# Fitting an antibody to a DNA-binding transcriptional repressor

The antibody covers a patch of a DNA-binding transcriptional repressor where aromatic rings stand out from the strands, with polar and charged residues around them. The antibody is an Fv, made of paired heavy-chain and light-chain variable domains. All structures and binding effects here are predicted by computation, not measured.

Target sequence: MATGTVKWFNSTKGFGFIQPDNGGQDVFVHISAVERAGLSTLNEGQKVNYEIEQDRRTGKSSAGSLSKAG

Starting antibody: VH: QVQLVQSGAEVKKPGSSVKVSCKASGGTSGYVAINWVRQAPGQGLEWMGGILSFIDSTNYAQKFQGRVTITADKSTSTAYMELSSLRSEDTAVYYCAREPLGRSSDKDAIDVWGQGTTVTVSS VL: QSVLTQPPSASGTPGQRVTISCSGSSSIMGRSPINWYQQLPGTAPKLLIYDDNKRPSGVPDRFSGSKSGTSASLAISGLQSEDEADYYCAAWDSRLLATVFGGGIKLTVL

Here is the predicted structure of the unmutated complex.
């Protein structure tokens, strides 16, 4: 489990980015992961818990298992 | 102003591959996507895929999945599109196009296009 | 199978108003802003209208966009010979993370 801050999220585009608290590259998040967490959107500055998920077909990483933090 | 300059025209045989480059000049900070769109002679625009160059995240149209590879080199501000297993129906003009992303975009759309690269596939 | 449908052609005479249409499913038209691109003969496309009805800097105010229900429209008032071009509507599909283009419409100025 990791923690981060939502950098931005565009619900019309259906994706956004989380800045990890421990630094490193911004993490992609798709609206499907937001909906699976029972959230309608994410807001800039929102603290979240997440796990890095990998698409086994493509090897791409994204945020999943989201929950509000703090 | 941001400009996208593409590599020159290519003539290819069926079964080969082509790699088209797209260099951005006039640089900007922030999140951008580079899209690849093709247009066969007398036909409409067809989206092939795109890359979020800042994290190398790609997405491809299902029609091209498995044949197209889009990459970016941040140090040279250059994106690449490689299409493999070429067929005569792949004869088209290939465009790269920039899309600014994020909440500050008053043009949340593709806003800059390259000049196009003609790829001709013939035996 | 095209998500966005446009008639293949339209025409008008200088000084007239023409309207160019784009239709799609309720899901894409209800979720996605519609953008419009102008492609002059032999050139790359250019953004003409974004977010249904907004003009980028440098686009004359005689170009306007609208969307209602499952249909979007591009209106060109005061038609000029240089408006002769292909016009494409486009939308972003947030489920597929893909841009969809309409088939394009050839506008002839007579």
């Amino acid at each position: 489990m990791a923690t981060g801050t939502v950098k931005w999220f565009n619900s019309t585009k259906g994706f956004g980015f989380i800045q990890p608290d421990n630094g490193g590259q911004d993490v992609f998040v798709h609206i499907s992961a937001v909906e699976r967490a029972g959230l309608s959107t994410l807001n800039e500055g929102q603290k979240v818990n997440y796990e890095i998920e990998q698409d086994r077909r493509t090897g791409k990483s994204s945020a999943g298992s989201l929950s509000k933090a703090g | 102003q941001v400009q996208l300059v593409q590599s020159g025209a290519e003539v290819k045989k069926p079964g080969s591959s082509v790699k088209v480059s797209c260099k951005a000049s006039g640089g900007t900070s922030g999140y951008v996507a580079i899209n690849w769109v093709r247009q066969a002679p007398g036909q409409g625009l067809e989206w092939m895929g795109g890359i979020l160059s800042f994290i190398d995240s790609t997405n491809y149209a299902q029609k091209f999945q498995g044949r197209v590879t889009i990459t970016a080199d941040k140090s040279t501000s250059t994106a690449y599109m490689e299409l493999s297993s070429l067929r005569s129906e792949d004869t088209a003009v290939y465009y790269c196009a920039r899309e600014p992303l994020g909440r500050s975009s008053d043009k949340d759309a593709i806003d800059v296009w390259g000049q196009g690269t003609t790829v001709t596939v013939s035996s | 199978q095209s998500v966005l449908t446009q008639p293949p052609s339209a025409s008008g005479t200088p000084g007239q108003r023409v309207t160019i249409s784009c239709s799609g499913s309720s899901s894409i038209m209800g979720r996605s802003p519609i953008n419009w691109y102008q492609q002059l003969p032999g050139t790359a496309p250019k953004l003409l209208i974004y977010d249904d009805n907004k003009r980028p800097s440098g686009v004359p105010d005689r170009f306007s966009g609208s969307k209602s229900g499952t249909s979007a429209s591009l209106a060109i008032s005061g038609l000029q010979s240089e408006d002769e071009a292909d016009y494409y509507c486009a939308a972003w599909d947030s489920r597929l993370l893909a841009t969809v283009f309409g088939g394009g419409i050839k506008l002839t100025v007579l």

The target's strands present Trp8, Phe15, Phe17 and Phe28 alongside Lys7 and Asn10, while its loops supply Thr12, Lys13 and Asp26. Below, antibody residues carry a chain name, and all others belong to the target. Numbering runs sequentially along each chain.

## Step 1

Light-chain Trp92 rests against Lys13 and hydrogen-bonds to its backbone. What happens on swapping this tryptophan 92 to glutamate?

Predicted affinity is lower, so the starting design stays. The variant cannot be placed reliably on the target. Glutamate can pair with lysine, but it probably cannot replace a broad ring's packing.

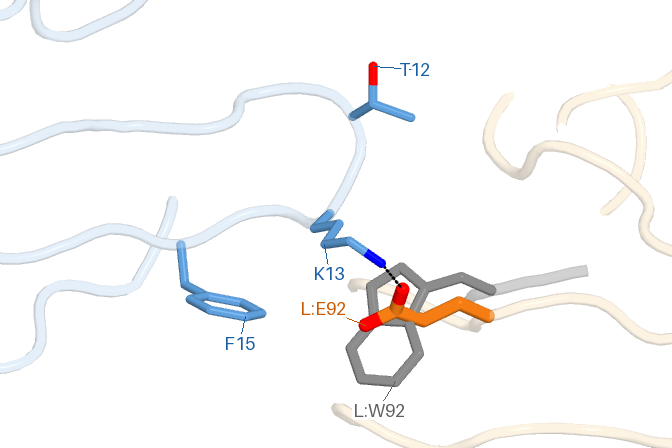
Light-chain tryptophan 92 (old, gray) to glutamate (new, orange), with target Thr12, Lys13 and Phe15 in blue. The close-ups each come from a single predicted structure, whose polar contacts are dashed; the description keeps to bonds found in a majority of the models.

## Step 2

Heavy-chain Ser53 has no lasting contact, while heavy-chain Arg103 forms a salt bridge with Glu44. What follows from swapping serine 53 to threonine and arginine 103 to glycine?

The pair scores above the start and is kept. Neither new residue holds the target steadily, but the antibody shifts: heavy-chain Tyr31 hydrogen-bonds to Glu44, and heavy-chain Leu52 meets Trp8. Glycine may let its loop settle differently, though the two swaps share the credit.

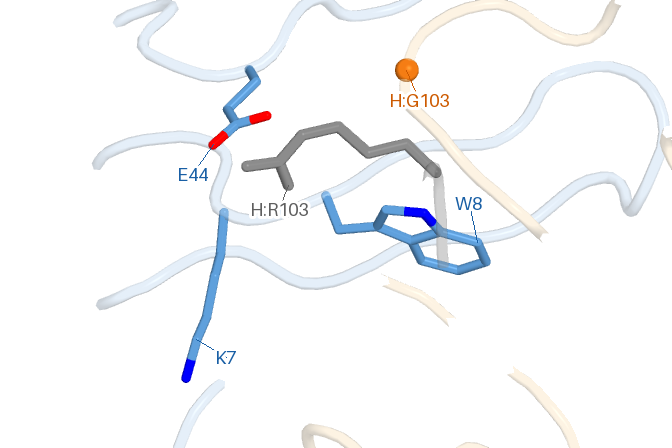
Heavy-chain arginine 103 to glycine, with target Lys7, Trp8 and Glu44.

## Step 3

In heavy-chain loop CDR-H2, Phe54 now lies against target Trp8, and heavy-chain Ile55 against Lys7 and Phe17. How do phenylalanine 54 to leucine and isoleucine 55 to aspartate fare there?

The calculation disfavors them. The leucine only grazes Lys7 and Asp26, and the aspartate sits against Phe17. Losing ring packing and putting a charge beside a nonpolar surface could both be costly.

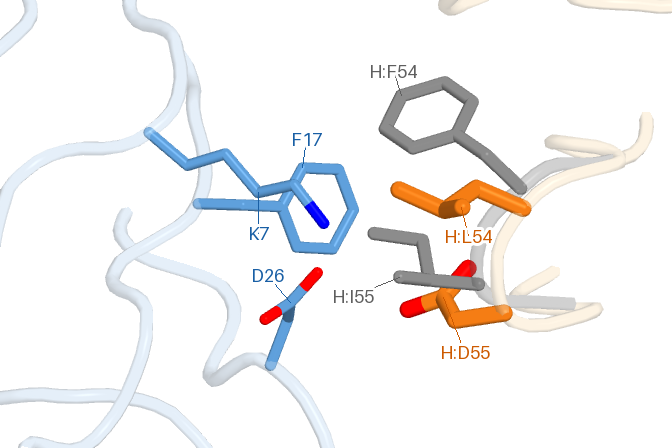
Heavy-chain phenylalanine 54 to leucine and isoleucine 55 to aspartate, with target Lys7, Phe17 and Asp26, the old antibody overlaid on the new pose.

## Step 4

Heavy-chain Leu52 touches Trp8 and Phe15. What does swapping this leucine 52 to phenylalanine do?

It is predicted to boost binding and is carried forward. The ring meets Lys13 and Phe15. As the antibody repositions, heavy-chain Phe54 reaches Phe15, and heavy-chain Tyr31 gains Phe17 and moves its hydrogen bond from Glu44 to Asp26. A flat ring plausibly suits both an aromatic neighbor and lysine's long side chain.

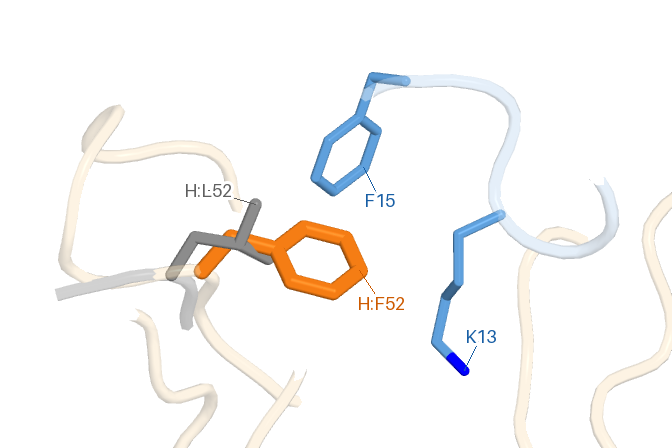
Heavy-chain leucine 52 to phenylalanine, with target Lys13 and Phe15, the old antibody overlaid on the new pose.

## Step 5

Heavy-chain Phe54 now spans Trp8, Phe15 and Phe17, while light-chain Arg31 brushes Thr12. What comes of swapping phenylalanine 54 to tyrosine and arginine 31 to leucine?

Predicted affinity is much lower. The tyrosine keeps Phe17 and hydrogen-bonds to Asp26 but leaves Trp8 and Phe15, and the leucine makes no stable contact. The hydroxyl may draw the ring off the aromatic patch, although either swap could contribute.

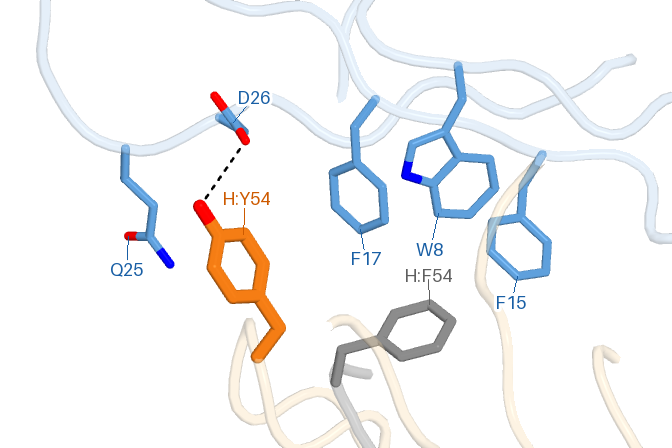
Heavy-chain phenylalanine 54 to tyrosine, with target Trp8, Phe15, Phe17 and Asp26.

## Step 6

Heavy-chain Ile55 leans on Phe28. What is the effect of trimming this isoleucine 55 to valine?

The variant scores far below the best design so far. Valine touches Lys7 and Phe17 instead, and heavy-chain Phe54 loses Phe15. The shorter side chain apparently cannot reach Phe28, and its neighbor's packing may suffer as a result.

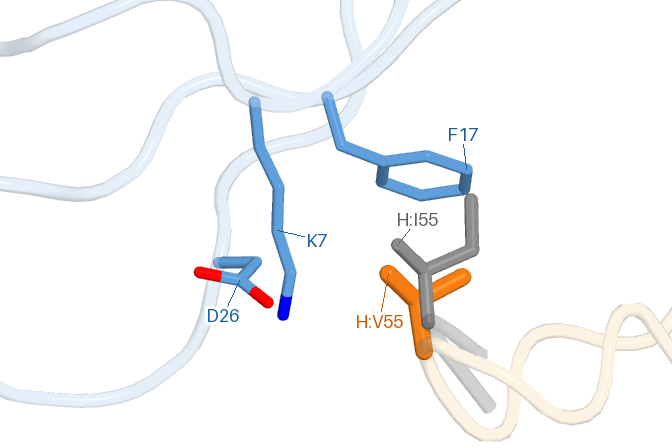
Heavy-chain isoleucine 55 to valine, with target Lys7, Phe17 and Asp26, the old antibody overlaid on the new pose.

## Step 7

In CDR-H3, heavy-chain Gly103 skims Trp8 and Glu44, and heavy-chain Ser104 skims Glu44. What about swapping glycine 103 to arginine and serine 104 to glycine?

This is predicted to impair binding severely. The salt bridge to Glu44 returns, but the antibody moves: heavy-chain Tyr31 loses Phe17 and Asp26, and heavy-chain Phe52 loses Lys13. The bridge may come at the expense of a better overall fit.

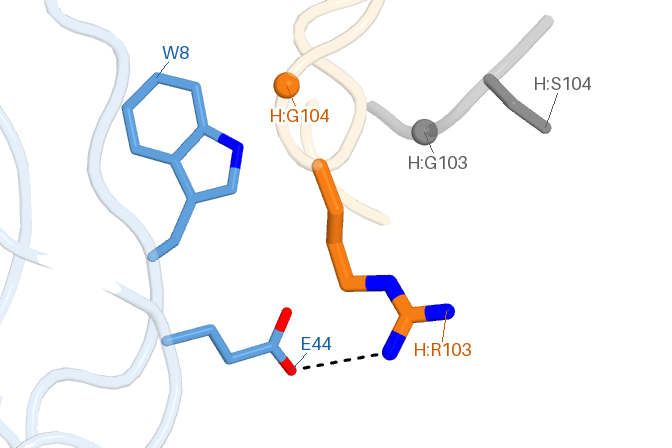
Heavy-chain glycine 103 to arginine and serine 104 to glycine, with target Trp8 and Glu44, the old antibody overlaid on the new pose.

## Step 8

Heavy-chain Ile55 contacts Phe28, and heavy-chain Asp108 hydrogen-bonds to Asn10. How does the design respond to isoleucine 55 to leucine with aspartate 108 to tyrosine?

Predicted affinity is higher, and both swaps stay. Leucine keeps Phe28 and adds Phe15, perhaps because it branches farther from the backbone. The tyrosine only brushes Asn10, but heavy-chain Leu101 now makes a backbone hydrogen bond with that residue, while giving up Phe15. Neither swap is tested alone.

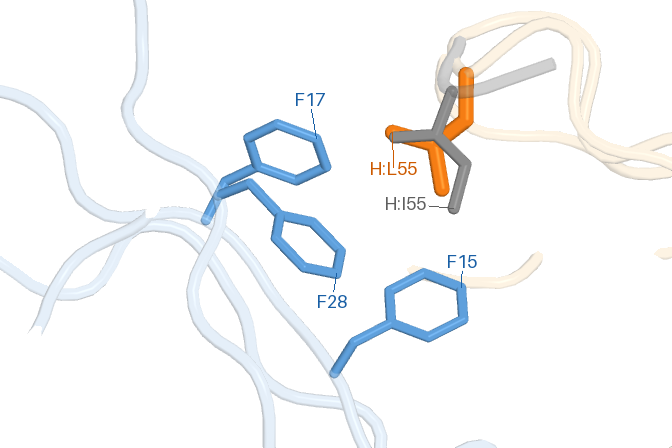
Heavy-chain isoleucine 55 to leucine, with target Phe15, Phe17 and Phe28.

## Step 9

Heavy-chain Phe54 covers Trp8, Phe15 and Phe17, and light-chain Trp92 covers Thr12 and Lys13. What if the swaps are phenylalanine 54 to isoleucine and tryptophan 92 to phenylalanine?

They are predicted to diminish binding. In a shifted pose, the isoleucine hardly reaches Phe17, and the new light-chain ring trades Thr12 for Phe15. Reduced packing on the aromatic patch is one likely cause.

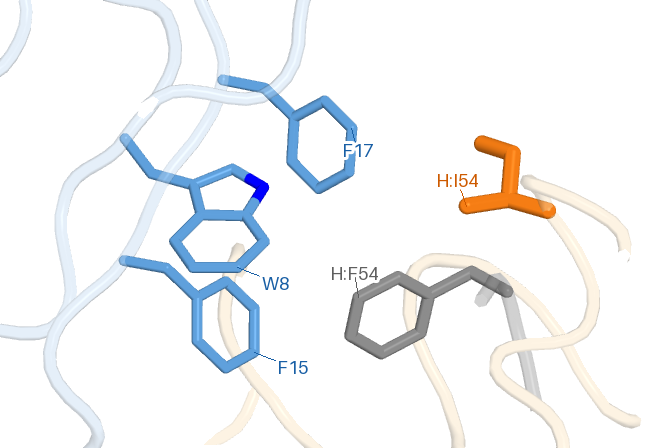
Heavy-chain phenylalanine 54 to isoleucine, with target Trp8, Phe15 and Phe17.

## Step 10

Heavy-chain Leu101 has its backbone hydrogen bond with Asn10 and touches Lys13, while light-chain Pro33 sits on Thr12. Where do leucine 101 to arginine and proline 33 to leucine lead?

The pair is strongly disfavored by the calculation. The arginine moves to Phe15, and the new leucine touches Thr12 and Lys13. Heavy-chain Phe54 loses Trp8 and Phe15, suggesting that the larger side chains displace existing packing.

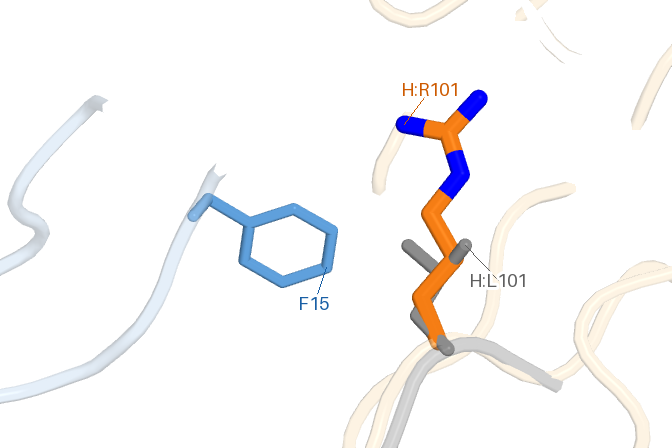
Heavy-chain leucine 101 to arginine, with target Phe15, the old antibody overlaid on the new pose.

## Step 11

With heavy-chain Phe54 on the aromatic patch and light-chain Trp92 on Thr12 and Lys13, what results from phenylalanine 54 to tyrosine plus tryptophan 92 to arginine?

Predicted affinity is far lower. The tyrosine again leaves Trp8 and Phe15, this time hydrogen-bonding to Gln25 and Asp26. The arginine merely grazes Phe15, and its positive charge may be unwelcome near Lys13.

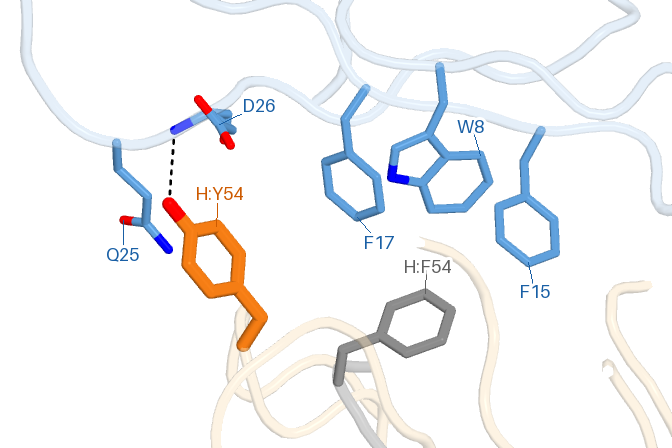
Heavy-chain phenylalanine 54 to tyrosine, with target Trp8, Phe15, Phe17, Gln25 and Asp26.

## Step 12

Heavy-chain Glu99 forms a salt bridge with Lys13, and heavy-chain Gly103 lightly touches Trp8. What happens with glutamate 99 to glycine and glycine 103 to isoleucine?

The variant falls far below the best design so far. Its placement is too uncertain for contacts to explain why. A lost charge pair and added bulk in the loop are both plausible causes.

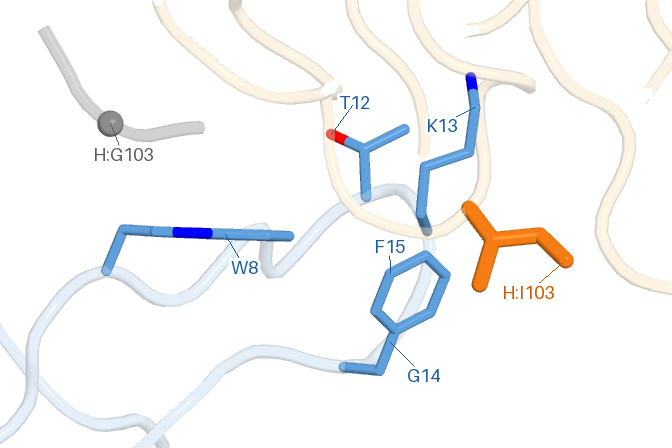
Heavy-chain glycine 103 to isoleucine, with target Trp8, Thr12, Lys13 and Phe15, the variant overlaid on the earlier pose.

## Step 13

Heavy-chain Phe54 lies across Trp8, Phe15 and Phe17, whereas heavy-chain Tyr108 just reaches Asn10. How do phenylalanine 54 to arginine and tyrosine 108 to proline compare?

Predicted affinity is about the same, and the swaps are not kept. The arginine only brushes Lys7, but the proline nestles against Asn10, Thr12 and Lys13, and heavy-chain Leu55 gains Trp8 and Phe17 while leaving Phe28. This rearranged interface may offset the missing ring.

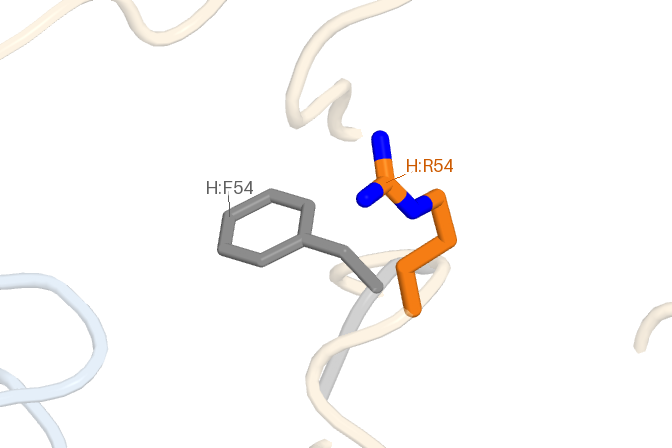
Heavy-chain phenylalanine 54 to arginine, the old antibody overlaid on the new pose, with no target residue close enough to draw.

## Step 14

Light-chain Arg31 grazes Thr12, and light-chain Trp92 rests on Thr12 and Lys13. What follows from arginine 31 to histidine and tryptophan 92 to tyrosine?

The variant scores roughly level with the best design so far, which stays. Both new residues keep their predecessors' contacts, although heavy-chain Phe52 loses Lys13 and heavy-chain Phe54 loses Trp8. Tyrosine's ring seems an adequate stand-in for tryptophan's.

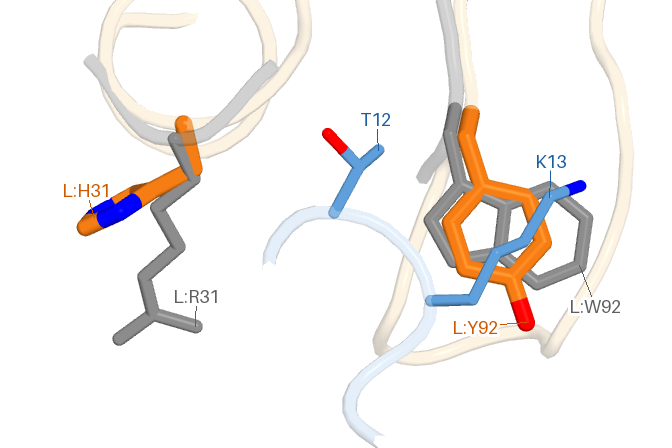
Light-chain arginine 31 to histidine and tryptophan 92 to tyrosine, with target Thr12 and Lys13.

## Step 15

Heavy-chain Tyr31 touches Lys7, Trp8 and Phe17 and hydrogen-bonds to Asp26, while light-chain Trp92 meets Thr12 and Lys13. What do tyrosine 31 to leucine and tryptophan 92 to glutamine do?

They are predicted to diminish binding sharply, and no dependable pose emerges. Removing both rings probably weakens packing on strands and loop alike, but each swap's share is unknown.

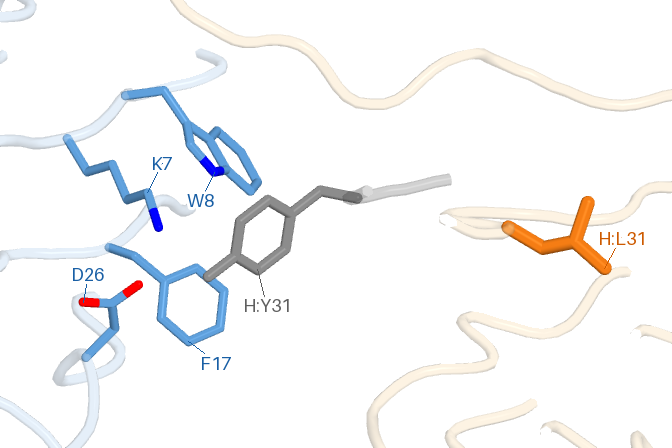
Heavy-chain tyrosine 31 to leucine, with target Lys7, Trp8, Phe17 and Asp26, the variant overlaid on the earlier pose.

## Step 16

Heavy-chain Leu101 engages Asn10 and Lys13, and heavy-chain Gly103 skims Trp8. What comes of leucine 101 to histidine and glycine 103 to phenylalanine?

The calculation heavily disfavors the pair. The histidine lies against Trp8, and the new phenylalanine scarcely reaches Glu44. Heavy-chain Phe52 loses Lys13, and heavy-chain Phe54 loses Trp8 and Phe15, so added rings in CDR-H3 may disturb the fit of CDR-H2.

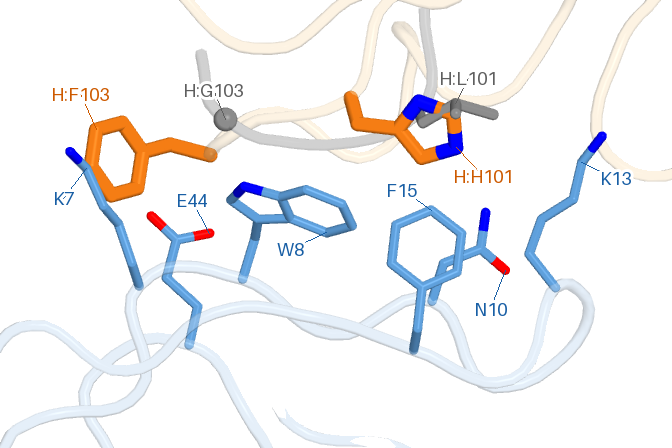
Heavy-chain leucine 101 to histidine and glycine 103 to phenylalanine, with target Trp8, Asn10, Lys13 and Glu44.

## What the predictions favor

The overall best is the design from step 8, which scores far above the start and has a confidently modelled interface. It carries the heavy-chain swaps serine 53 to threonine, arginine 103 to glycine, leucine 52 to phenylalanine, isoleucine 55 to leucine and aspartate 108 to tyrosine.

Final antibody: VH: QVQLVQSGAEVKKPGSSVKVSCKASGGTSGYVAINWVRQAPGQGLEWMGGIFTFLDSTNYAQKFQGRVTITADKSTSTAYMELSSLRSEDTAVYYCAREPLGGSSDKYAIDVWGQGTTVTVSS VL: QSVLTQPPSASGTPGQRVTISCSGSSSIMGRSPINWYQQLPGTAPKLLIYDDNKRPSGVPDRFSGSKSGTSASLAISGLQSEDEADYYCAAWDSRLLATVFGGGIKLTVL

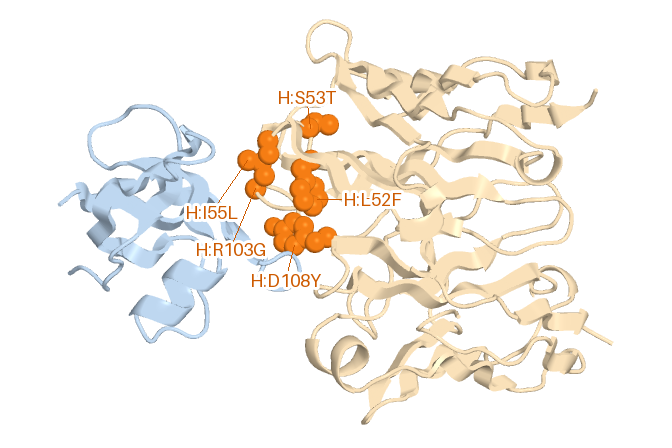
The whole final complex, with the target pale blue, the antibody pale orange and side chains that differ from the start as orange spheres.

Over the target's aromatic strands, the predictions favor rings and nonpolar side chains with enough reach. Heavy-chain Phe52, against Lys13 and Phe15, has the clearest support because its swap is tested alone. Heavy-chain Phe54 covers Trp8, Phe15 and Phe17, heavy-chain Leu55 extends to Phe28, and heavy-chain Tyr31 combines packing with a hydrogen bond to Asp26.

Around Asn10, Thr12 and Lys13, they favor an acidic partner for the lysine, heavy-chain Glu99, with packing from heavy-chain Leu101, light-chain Pro33 and a tryptophan or tyrosine at light-chain 92. Glycine appears to suit heavy-chain 103.

They disfavor valine at heavy-chain 55. On the weaker evidence of paired swaps, they also disfavor aspartate there, bulk at heavy-chain 103, arginine or histidine at heavy-chain 101, and replacing heavy-chain Phe54 without compensating packing. At light-chain 92, every variant that gives up the ring for a charged or polar side chain has lower predicted affinity.